A binder for this site on an EVE domain-containing protein from Mesangiospermae had to fit a chemically mixed surface, formed mostly of strands and loops, where acidic and basic side chains lay among polar, aliphatic and aromatic ones. Covering such a surface means displacing water without leaving charged groups short of partners. Every structure and every statement about binding here came from computation, not experiment.

Target sequence: MGKGKRYWLLKTEPSEWSWSDQEANGGVSKWDGVKNKQAQKNLRSMTLGDLCFFYHSGTKSRCVVGVVEVAREWYADDGEGEGAVDVKAVGEMRRFVDLKEMKGDKGIVKDFVLFRQPRLSVVPVEADVWKKICELGDGFSGDDDDDDGKEDRESSSDES

Starting sequence of the 64-residue minibinder: QEYYYYLWLLRAWGYPSLAEALRALAAYRRSGAGESAPPSARRRYDFQAEIILAAQRYERRRRQ

Co-folded model of the target and the binder:
């Protein structure tokens, strides 16, 4: 993982903090209240610009609904958790990717910590798993600004 | 740098300056409106207050 941008998944209960709440008022919020030690280690590993799936983990809905990016790296917090990051809304998934859909893809299940540690609220996502989930959701609004999207745009100038 | 991040957030929230943000924060606290706000609005307010006060601290240290 020493080769640049990393990918994550952040769990939230939508009744407490939803995607709509995240998008509001410039789209930047503090991601705090993370008490689990492994989840805190994962937060500490994040760097500016890392992308995270915004995952609704409710009783009625378990799905990837959007993407946020790390806007401020880990800092100590006086709240209930050890520290926090700030995240900025990037865009909504064009189609929400529910947990059942992810379970139906063997490549996702094999390599995704979400299925091995279902209680972990800050989950690392391997690059190939990230791509597969984005394909299931038909990408997200603003995905043409990531490294893969920018490269594809510059190359397409030869085709037009 | 953290100071420019704070200023960028203040502008995104519609404050033209730290001075205006500080005045708005003081007025909001005097009004008591946050005490009756829904939980997500209170969380948003708490974050804004944190950023405004952090920016103030940085500005004071830069002037010393």
């Amino acid at each position: 993982m020493g080769k640049g941008k990393r990918y994550w998944l952040l769990k939230t209960e939508p009744s407490e903090w939803s995607w709509s709440d995240q998008e509001a008022n410039g789209g930047v919020s503090k991601w705090d209240g993370v008490k689990n030690k492994q989840a805190q280690k994962n937060l500490r590993s994040m760097t500016l610009g890392d992308l995270c799936f915004f995952y609704h983990s409710g009783t009625k809905s378990r799905c990837v609904v959007g993407v946020v990016e790390v806007a401020r790296e880990w800092y100590a917090d006086d709240g209930e958790g050890e520290g926090a990051v700030d995240v900025k809304a990037v865009g909504e998934m064009r189609r929400f990717v529910d947990l059942k859909e992810m379970k139906g893809d063997k490549g996702i299940v094999k390599d995704f910590v979400l299925f091995r540690q279902p209680r972990l609220s800050v989950v690392p996502v391997e690059a190939d798993v990230w791509k597969k989930i984005c394909e299931l959701g038909d990408g997200f609004s603003g995905d043409d600004d990531d490294d893969d999207g920018k490269e594809d745009r510059e190359s397409s100038s030869d085709e037009s | 740098q953290e100071y420019y991040y704070y200023l960028w957030l203040l502008r995104a929230w519609g404050y033209p300056s730290l001075a205006e943000a500080l005045r708005a924060l003081a007025a909001y606290r005097r009004s008591g409106a946050g005490e009756s706000a829904p939980p997500s609005a209170r969380r948003r307010y708490d974050f804004q207050a944190e950023i405004i006060l952090a920016a103030q601290r940085y500005e004071r240290r830069r002037r010393q």

The starting binder met the target through two helices. On helix 1, Y5 lay against target R72 and D86, W8 against target V28 and K88, L9 against target V28, and W13 against target N25. On helix 3, S40 and R43 touched target W17, R44 reached target D21 and N25, F47 covered target V28, S29, K30 and D86, and E50 paired with target K30. Each variant carried one swap in the binder and was compared with the parent sequence, meaning the best design at that point.

Following Y58E, the complex with the target was predicted to be more stable. Neither tyrosine nor glutamate at this helix 3 position kept any lasting contact with the target, and binder F47 lost its packing against target V28. The contacts therefore did not explain the gain. Y58E was carried forward.

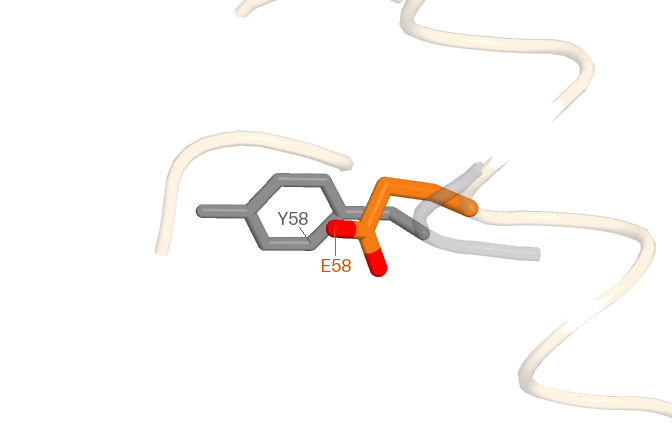
Binder swap Y58E, with the old side chain in gray and the new in orange; target residues, blue in the close-ups, are too distant to appear here. These views use one predicted model apiece and draw its polar contacts as dashes; the text counts only contacts that most of the models share.

With Y5S, predicted affinity was greatly diminished versus the parent sequence. The tyrosine on helix 1 had rested against target R72 and D86 and hydrogen-bonded to D86, whereas the serine variant could not be placed reliably on the target. Serine retains a hydroxyl, but probably lacked both the reach and the packing surface of the ring. Y5 was kept.

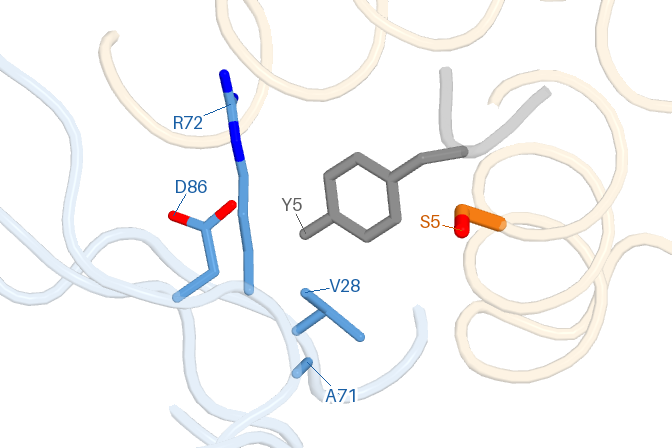
Binder swap Y5S beside target V28, A71, R72 and D86.

For the G34Y variant, the computed binding affinity improved. Position 34 lay in a binder loop and did not consistently touch the target with either residue. Replacing glycine restricts backbone freedom and may have steadied the loop, although the contacts themselves offered no explanation. G34Y joined Y58E in the parent sequence.

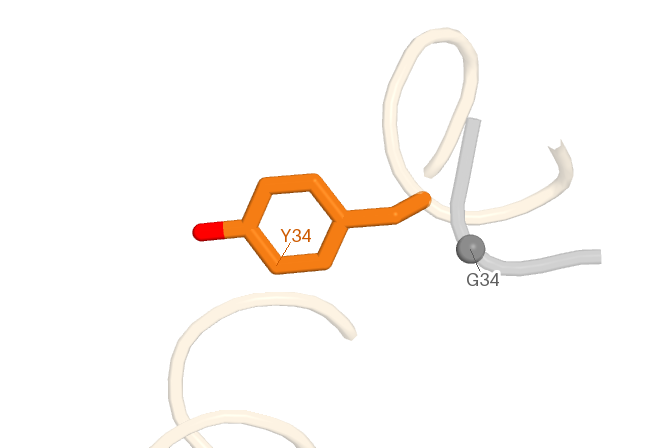
Binder swap G34Y, with no target residue near enough to be drawn.

The modelled affinity conferred by A12L exceeded that of the parent sequence. Alanine on helix 1 had only grazed target N25 and G26, while leucine packed against G26 and V28. Binder F47 also regained its contact with target V28. The longer nonpolar side chain appeared to fill out a hydrophobic cluster around that valine, and the swap was carried forward.

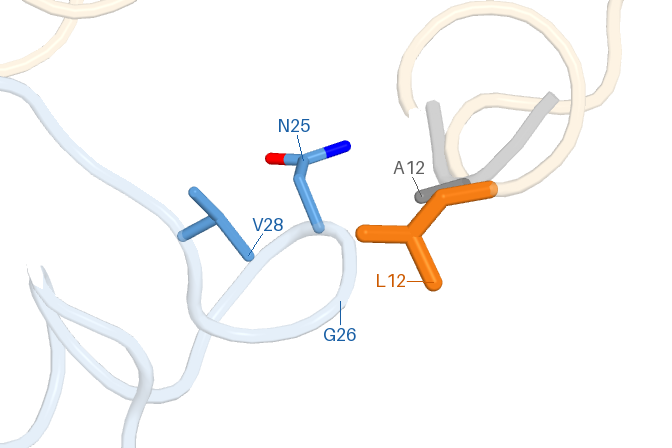
Binder swap A12L beside target N25, G26 and V28.

Introduced into the parent sequence, F47K sharply loosened predicted binding. The phenylalanine on helix 3 had spanned target V28, S29, K30 and D86, and with lysine no dependable bound arrangement emerged. Loss of the flat nonpolar ring was a likely cause, perhaps compounded by a positive charge near target K30. The swap was not adopted.

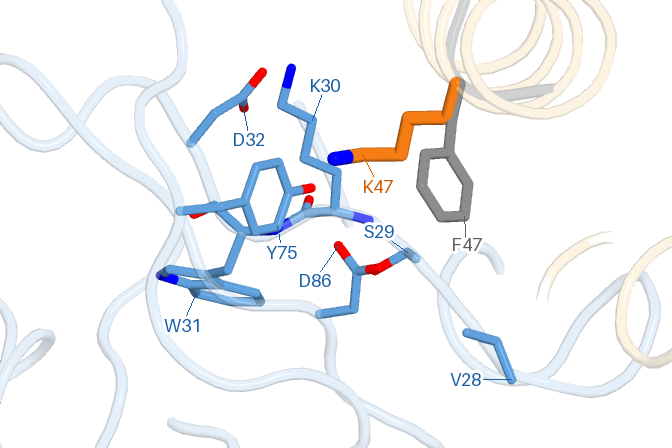
Binder swap F47K, laid onto the parent's pose, with target V28, S29, K30, W31, D32, Y75 and D86.

Following L9S, the modelled complex was far less stable. Leucine on helix 1 had packed against target V28, but serine held no persistent contact. Its neighbors also rearranged: binder W8 lost target V28 and binder L12 lost target G26, while Y5 and W8 picked up target A71 and L12 picked up target K88. These new contacts apparently could not compensate for the disrupted cluster, so L9 stayed.

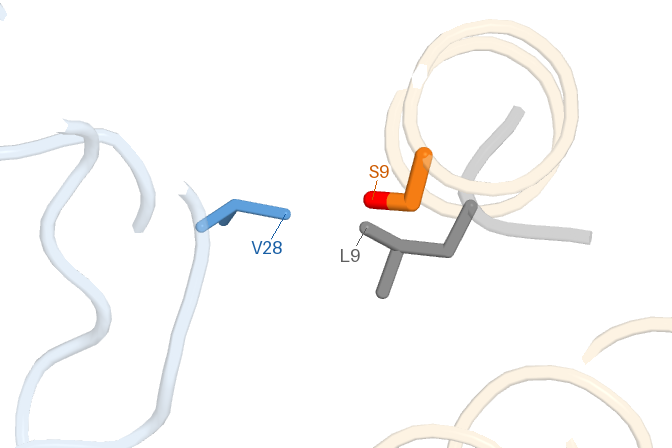
Binder swap L9S beside target V28.

With S40N, predicted affinity remained near that of the parent sequence. In that parent, the serine on helix 3 touched target W17 and D21 and hydrogen-bonded to D21. Asparagine reproduced all of these interactions, which suggested that either small polar residue could serve. Serine was retained.

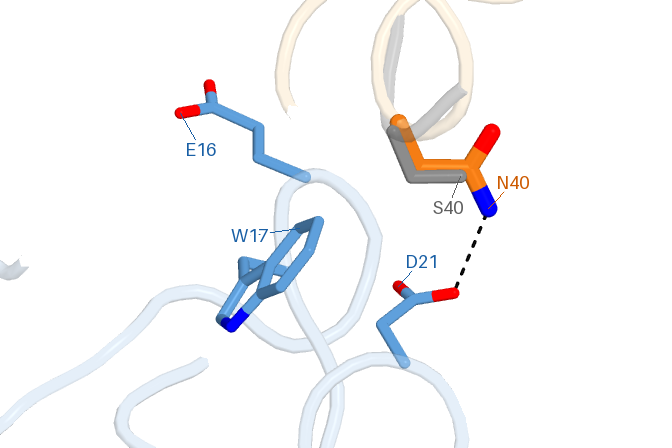
Binder swap S40N beside target E16, W17 and D21.

For the S40Y variant, the computed affinity held roughly steady. Tyrosine still lay against target W17 and D21 but gave up the hydrogen bond to D21. Either that bond contributed little or the larger ring offset its loss. The position thus tolerated very different sizes, and the parent sequence was unchanged.

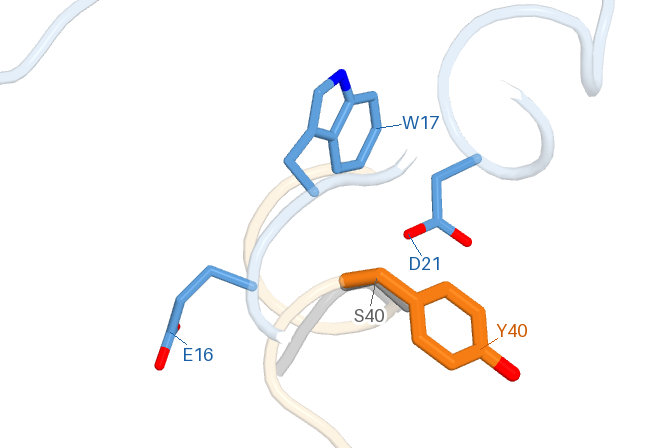
Binder swap S40Y beside target E16, W17 and D21.

The predicted affinity conferred by L9Q trailed that of the parent sequence by a wide margin. Unlike serine, glutamine still reached target V28. Binder L12 again traded target G26 for K88, and binder W8 gained target A71. Taken together, the two swaps implied that reaching the valine was insufficient and that the side chain also had to be nonpolar, presumably because burying an unpaired polar group is costly. Leucine was kept.

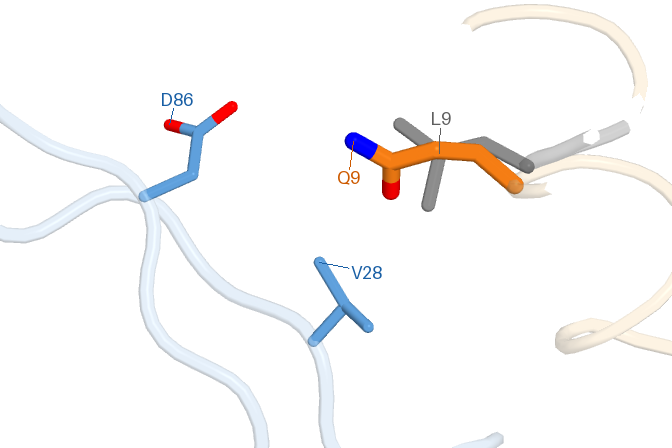
Binder swap L9Q beside target V28 and D86.

Introduced into the parent sequence, R44H largely preserved modelled binding. Arginine on helix 3 had hydrogen-bonded to the backbone of target D21 and leaned on target N25. Histidine maintained both interactions and added packing against target W17 and A24. The broader contact brought no evident advantage, and the swap was not carried forward.

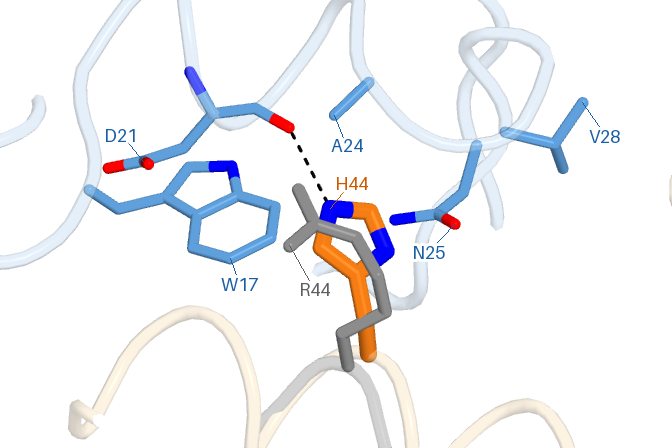
Binder swap R44H beside target W17, D21, A24, N25 and V28.

Following R44F, the complex was predicted to be about equally stable. Phenylalanine kept the packing against target N25, but its side chain could not donate a hydrogen bond to the backbone of target D21. Neither that bond nor the positive charge therefore seemed essential, and contact with N25 was the feature shared by all three residues. R44 remained in place.

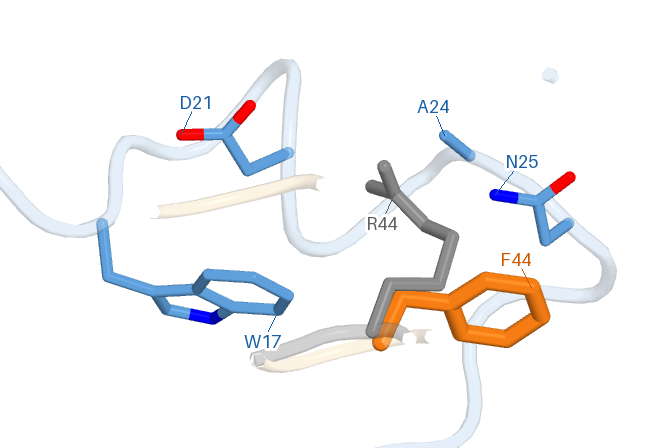
Binder swap R44F beside target W17, D21, A24 and N25.

With F47H, computed affinity was diminished versus the parent sequence. Histidine stayed against target S29 and K30 but lost the contacts that phenylalanine had made with target V28 and D86. The penalty was smaller than for lysine, suggesting that a flat ring preserved part of the fit, while the full span called for a larger, less polar one. F47 was retained.

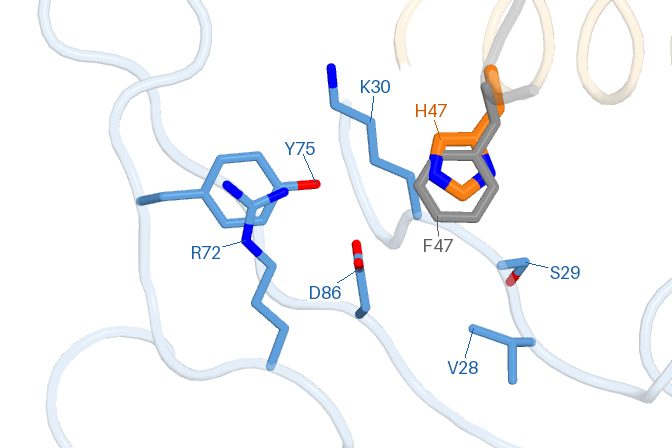
Binder swap F47H beside target V28, S29, K30, R72, Y75 and D86.

For the S36R variant, the expected binding affinity was essentially unchanged. Neither serine nor arginine in this binder loop formed a lasting interaction with the target. The added positive charge seemed to find no partner across the interface, and the swap was left out.

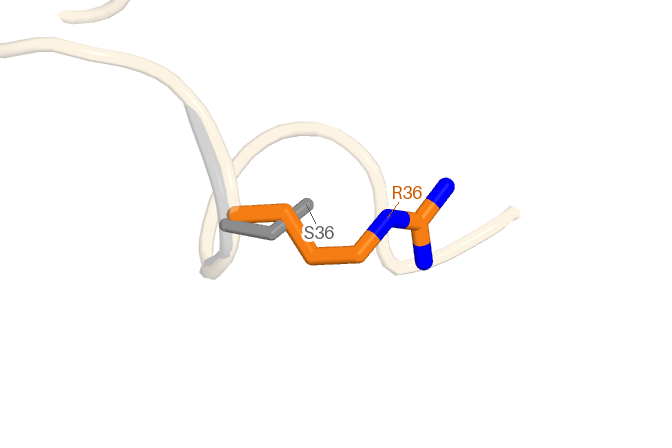
Binder swap S36R, with no target residue near enough to be drawn.

The modelled affinity conferred by R43V fell below that of the parent sequence. Both residues at this helix 3 position touched target W17, so no lost contact accounted for the decline. Arginine may have covered the indole ring more effectively, and beta-branched valine is generally less suited to a helix, but the variant did not distinguish these possibilities. Arginine was kept.

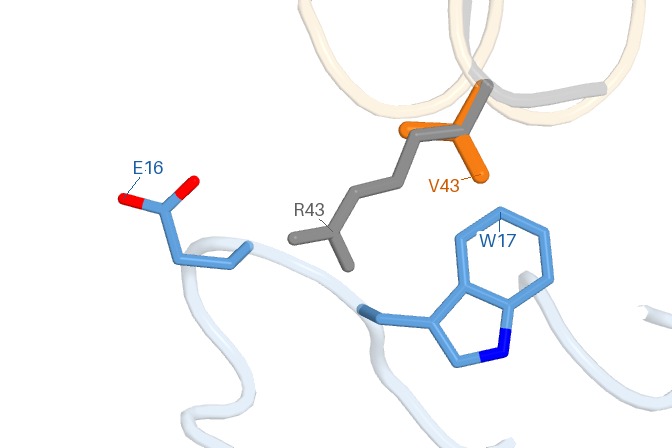
Binder swap R43V beside target E16 and W17.

Placed in the parent sequence, I51W greatly loosened predicted binding. Isoleucine on helix 3 had only brushed target R72, whereas tryptophan pressed against R72 and Y75. Elsewhere, binder W8 gained target A71 and binder S40 lost its packing against target D21. The bulky ring may have shifted the binder out of a better overall fit, despite its added local contact. The swap was not adopted.

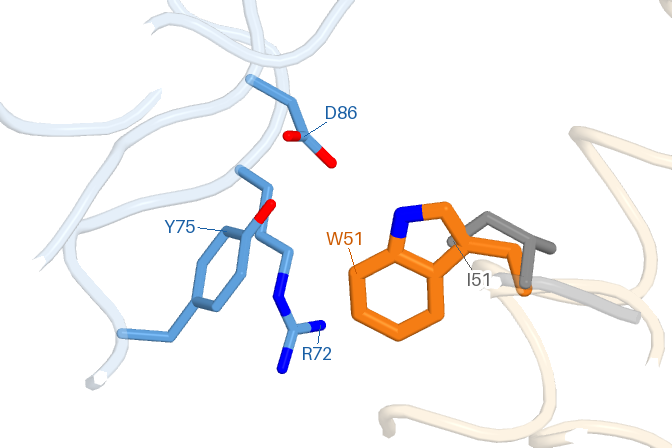
Binder swap I51W beside target R72, Y75 and D86.

Following Y5D, the computed complex was much less stable. Tyrosine had supplied packing against target R72 and D86 and a hydrogen bond to D86, and the aspartate variant yielded no trustworthy binding geometry. Repulsion from D86 may have contributed, but neutral serine had also fared very poorly, making loss of the phenol ring the simpler explanation. Y5 again stayed.

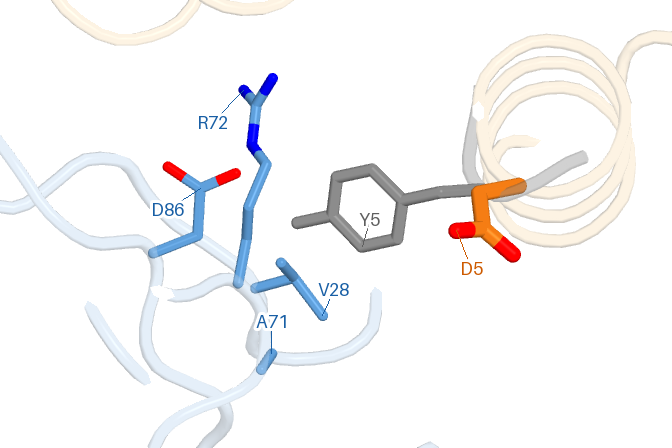
Binder swap Y5D, laid onto the parent's pose, with target V28, A71, R72 and D86.

With W8Y, the predicted affinity of the parent sequence was approximately retained. Tryptophan on helix 1 had packed against target V28 and K88, while tyrosine instead formed a hydrogen bond to K88. The polar interaction plausibly made up for the lost packing. With no clear gain, W8 was kept.

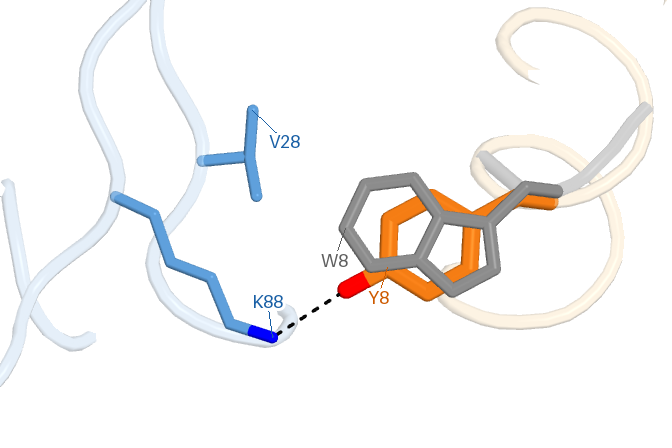
Binder swap W8Y beside target V28 and K88.

For the I51D variant, the modelled affinity declined steeply. Although isoleucine had lain just within reach of target R72, a possible partner for aspartate, the variant had no reliable placement on the target. Together with I51W, this suggested that a nonpolar side chain of moderate size supported the interface or the binder's own fold more than its light contact indicated. Isoleucine was retained.

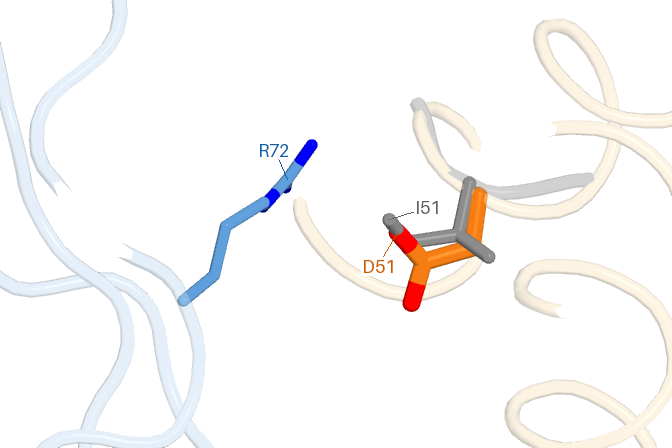
Binder swap I51D, laid onto the parent's pose, with target R72.

The best design overall was A12L/G34Y/Y58E. It was predicted to bind far better than the starting sequence, and its interface was modelled with confidence.

Final sequence: QEYYYYLWLLRLWGYPSLAEALRALAAYRRSGAYESAPPSARRRYDFQAEIILAAQREERRRRQ

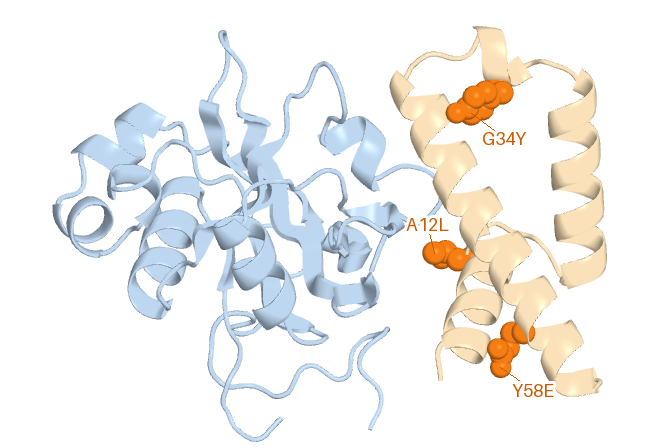
The whole final complex, with the target in pale blue, the binder in pale orange and the side chains that differ from the start as orange spheres.

The predictions favored a binder that enclosed target V28 in nonpolar side chains. Leucine suited binder position 9, leucine outperformed alanine at position 12, and phenylalanine at position 47 extended the cluster across target S29, K30 and D86. Alongside it, position 5 called for tyrosine, with its ring against target R72 and a hydrogen bond to target D86. Isoleucine was preferred at binder position 51, as was arginine at position 43, against target W17. Binder W13, hydrogen-bonded to the backbone of target N25, and binder E50, in a salt bridge with target K30, also belonged to the final interface, although their importance was not tested.

The models allowed more freedom elsewhere in the binder: tryptophan or tyrosine at position 8, serine or arginine at 36, serine, asparagine or tyrosine at 40, and arginine, histidine or phenylalanine at 44. They also favored binder Y34 and E58, for reasons that direct contacts did not reveal. They disfavored small polar or acidic residues at position 5, polar residues at 9, lysine or histidine at 47, valine at 43, and a bulky ring or a negative charge at 51. Added contact alone was a poor guide, since it accompanied better predicted binding only where it extended the nonpolar packing around target V28.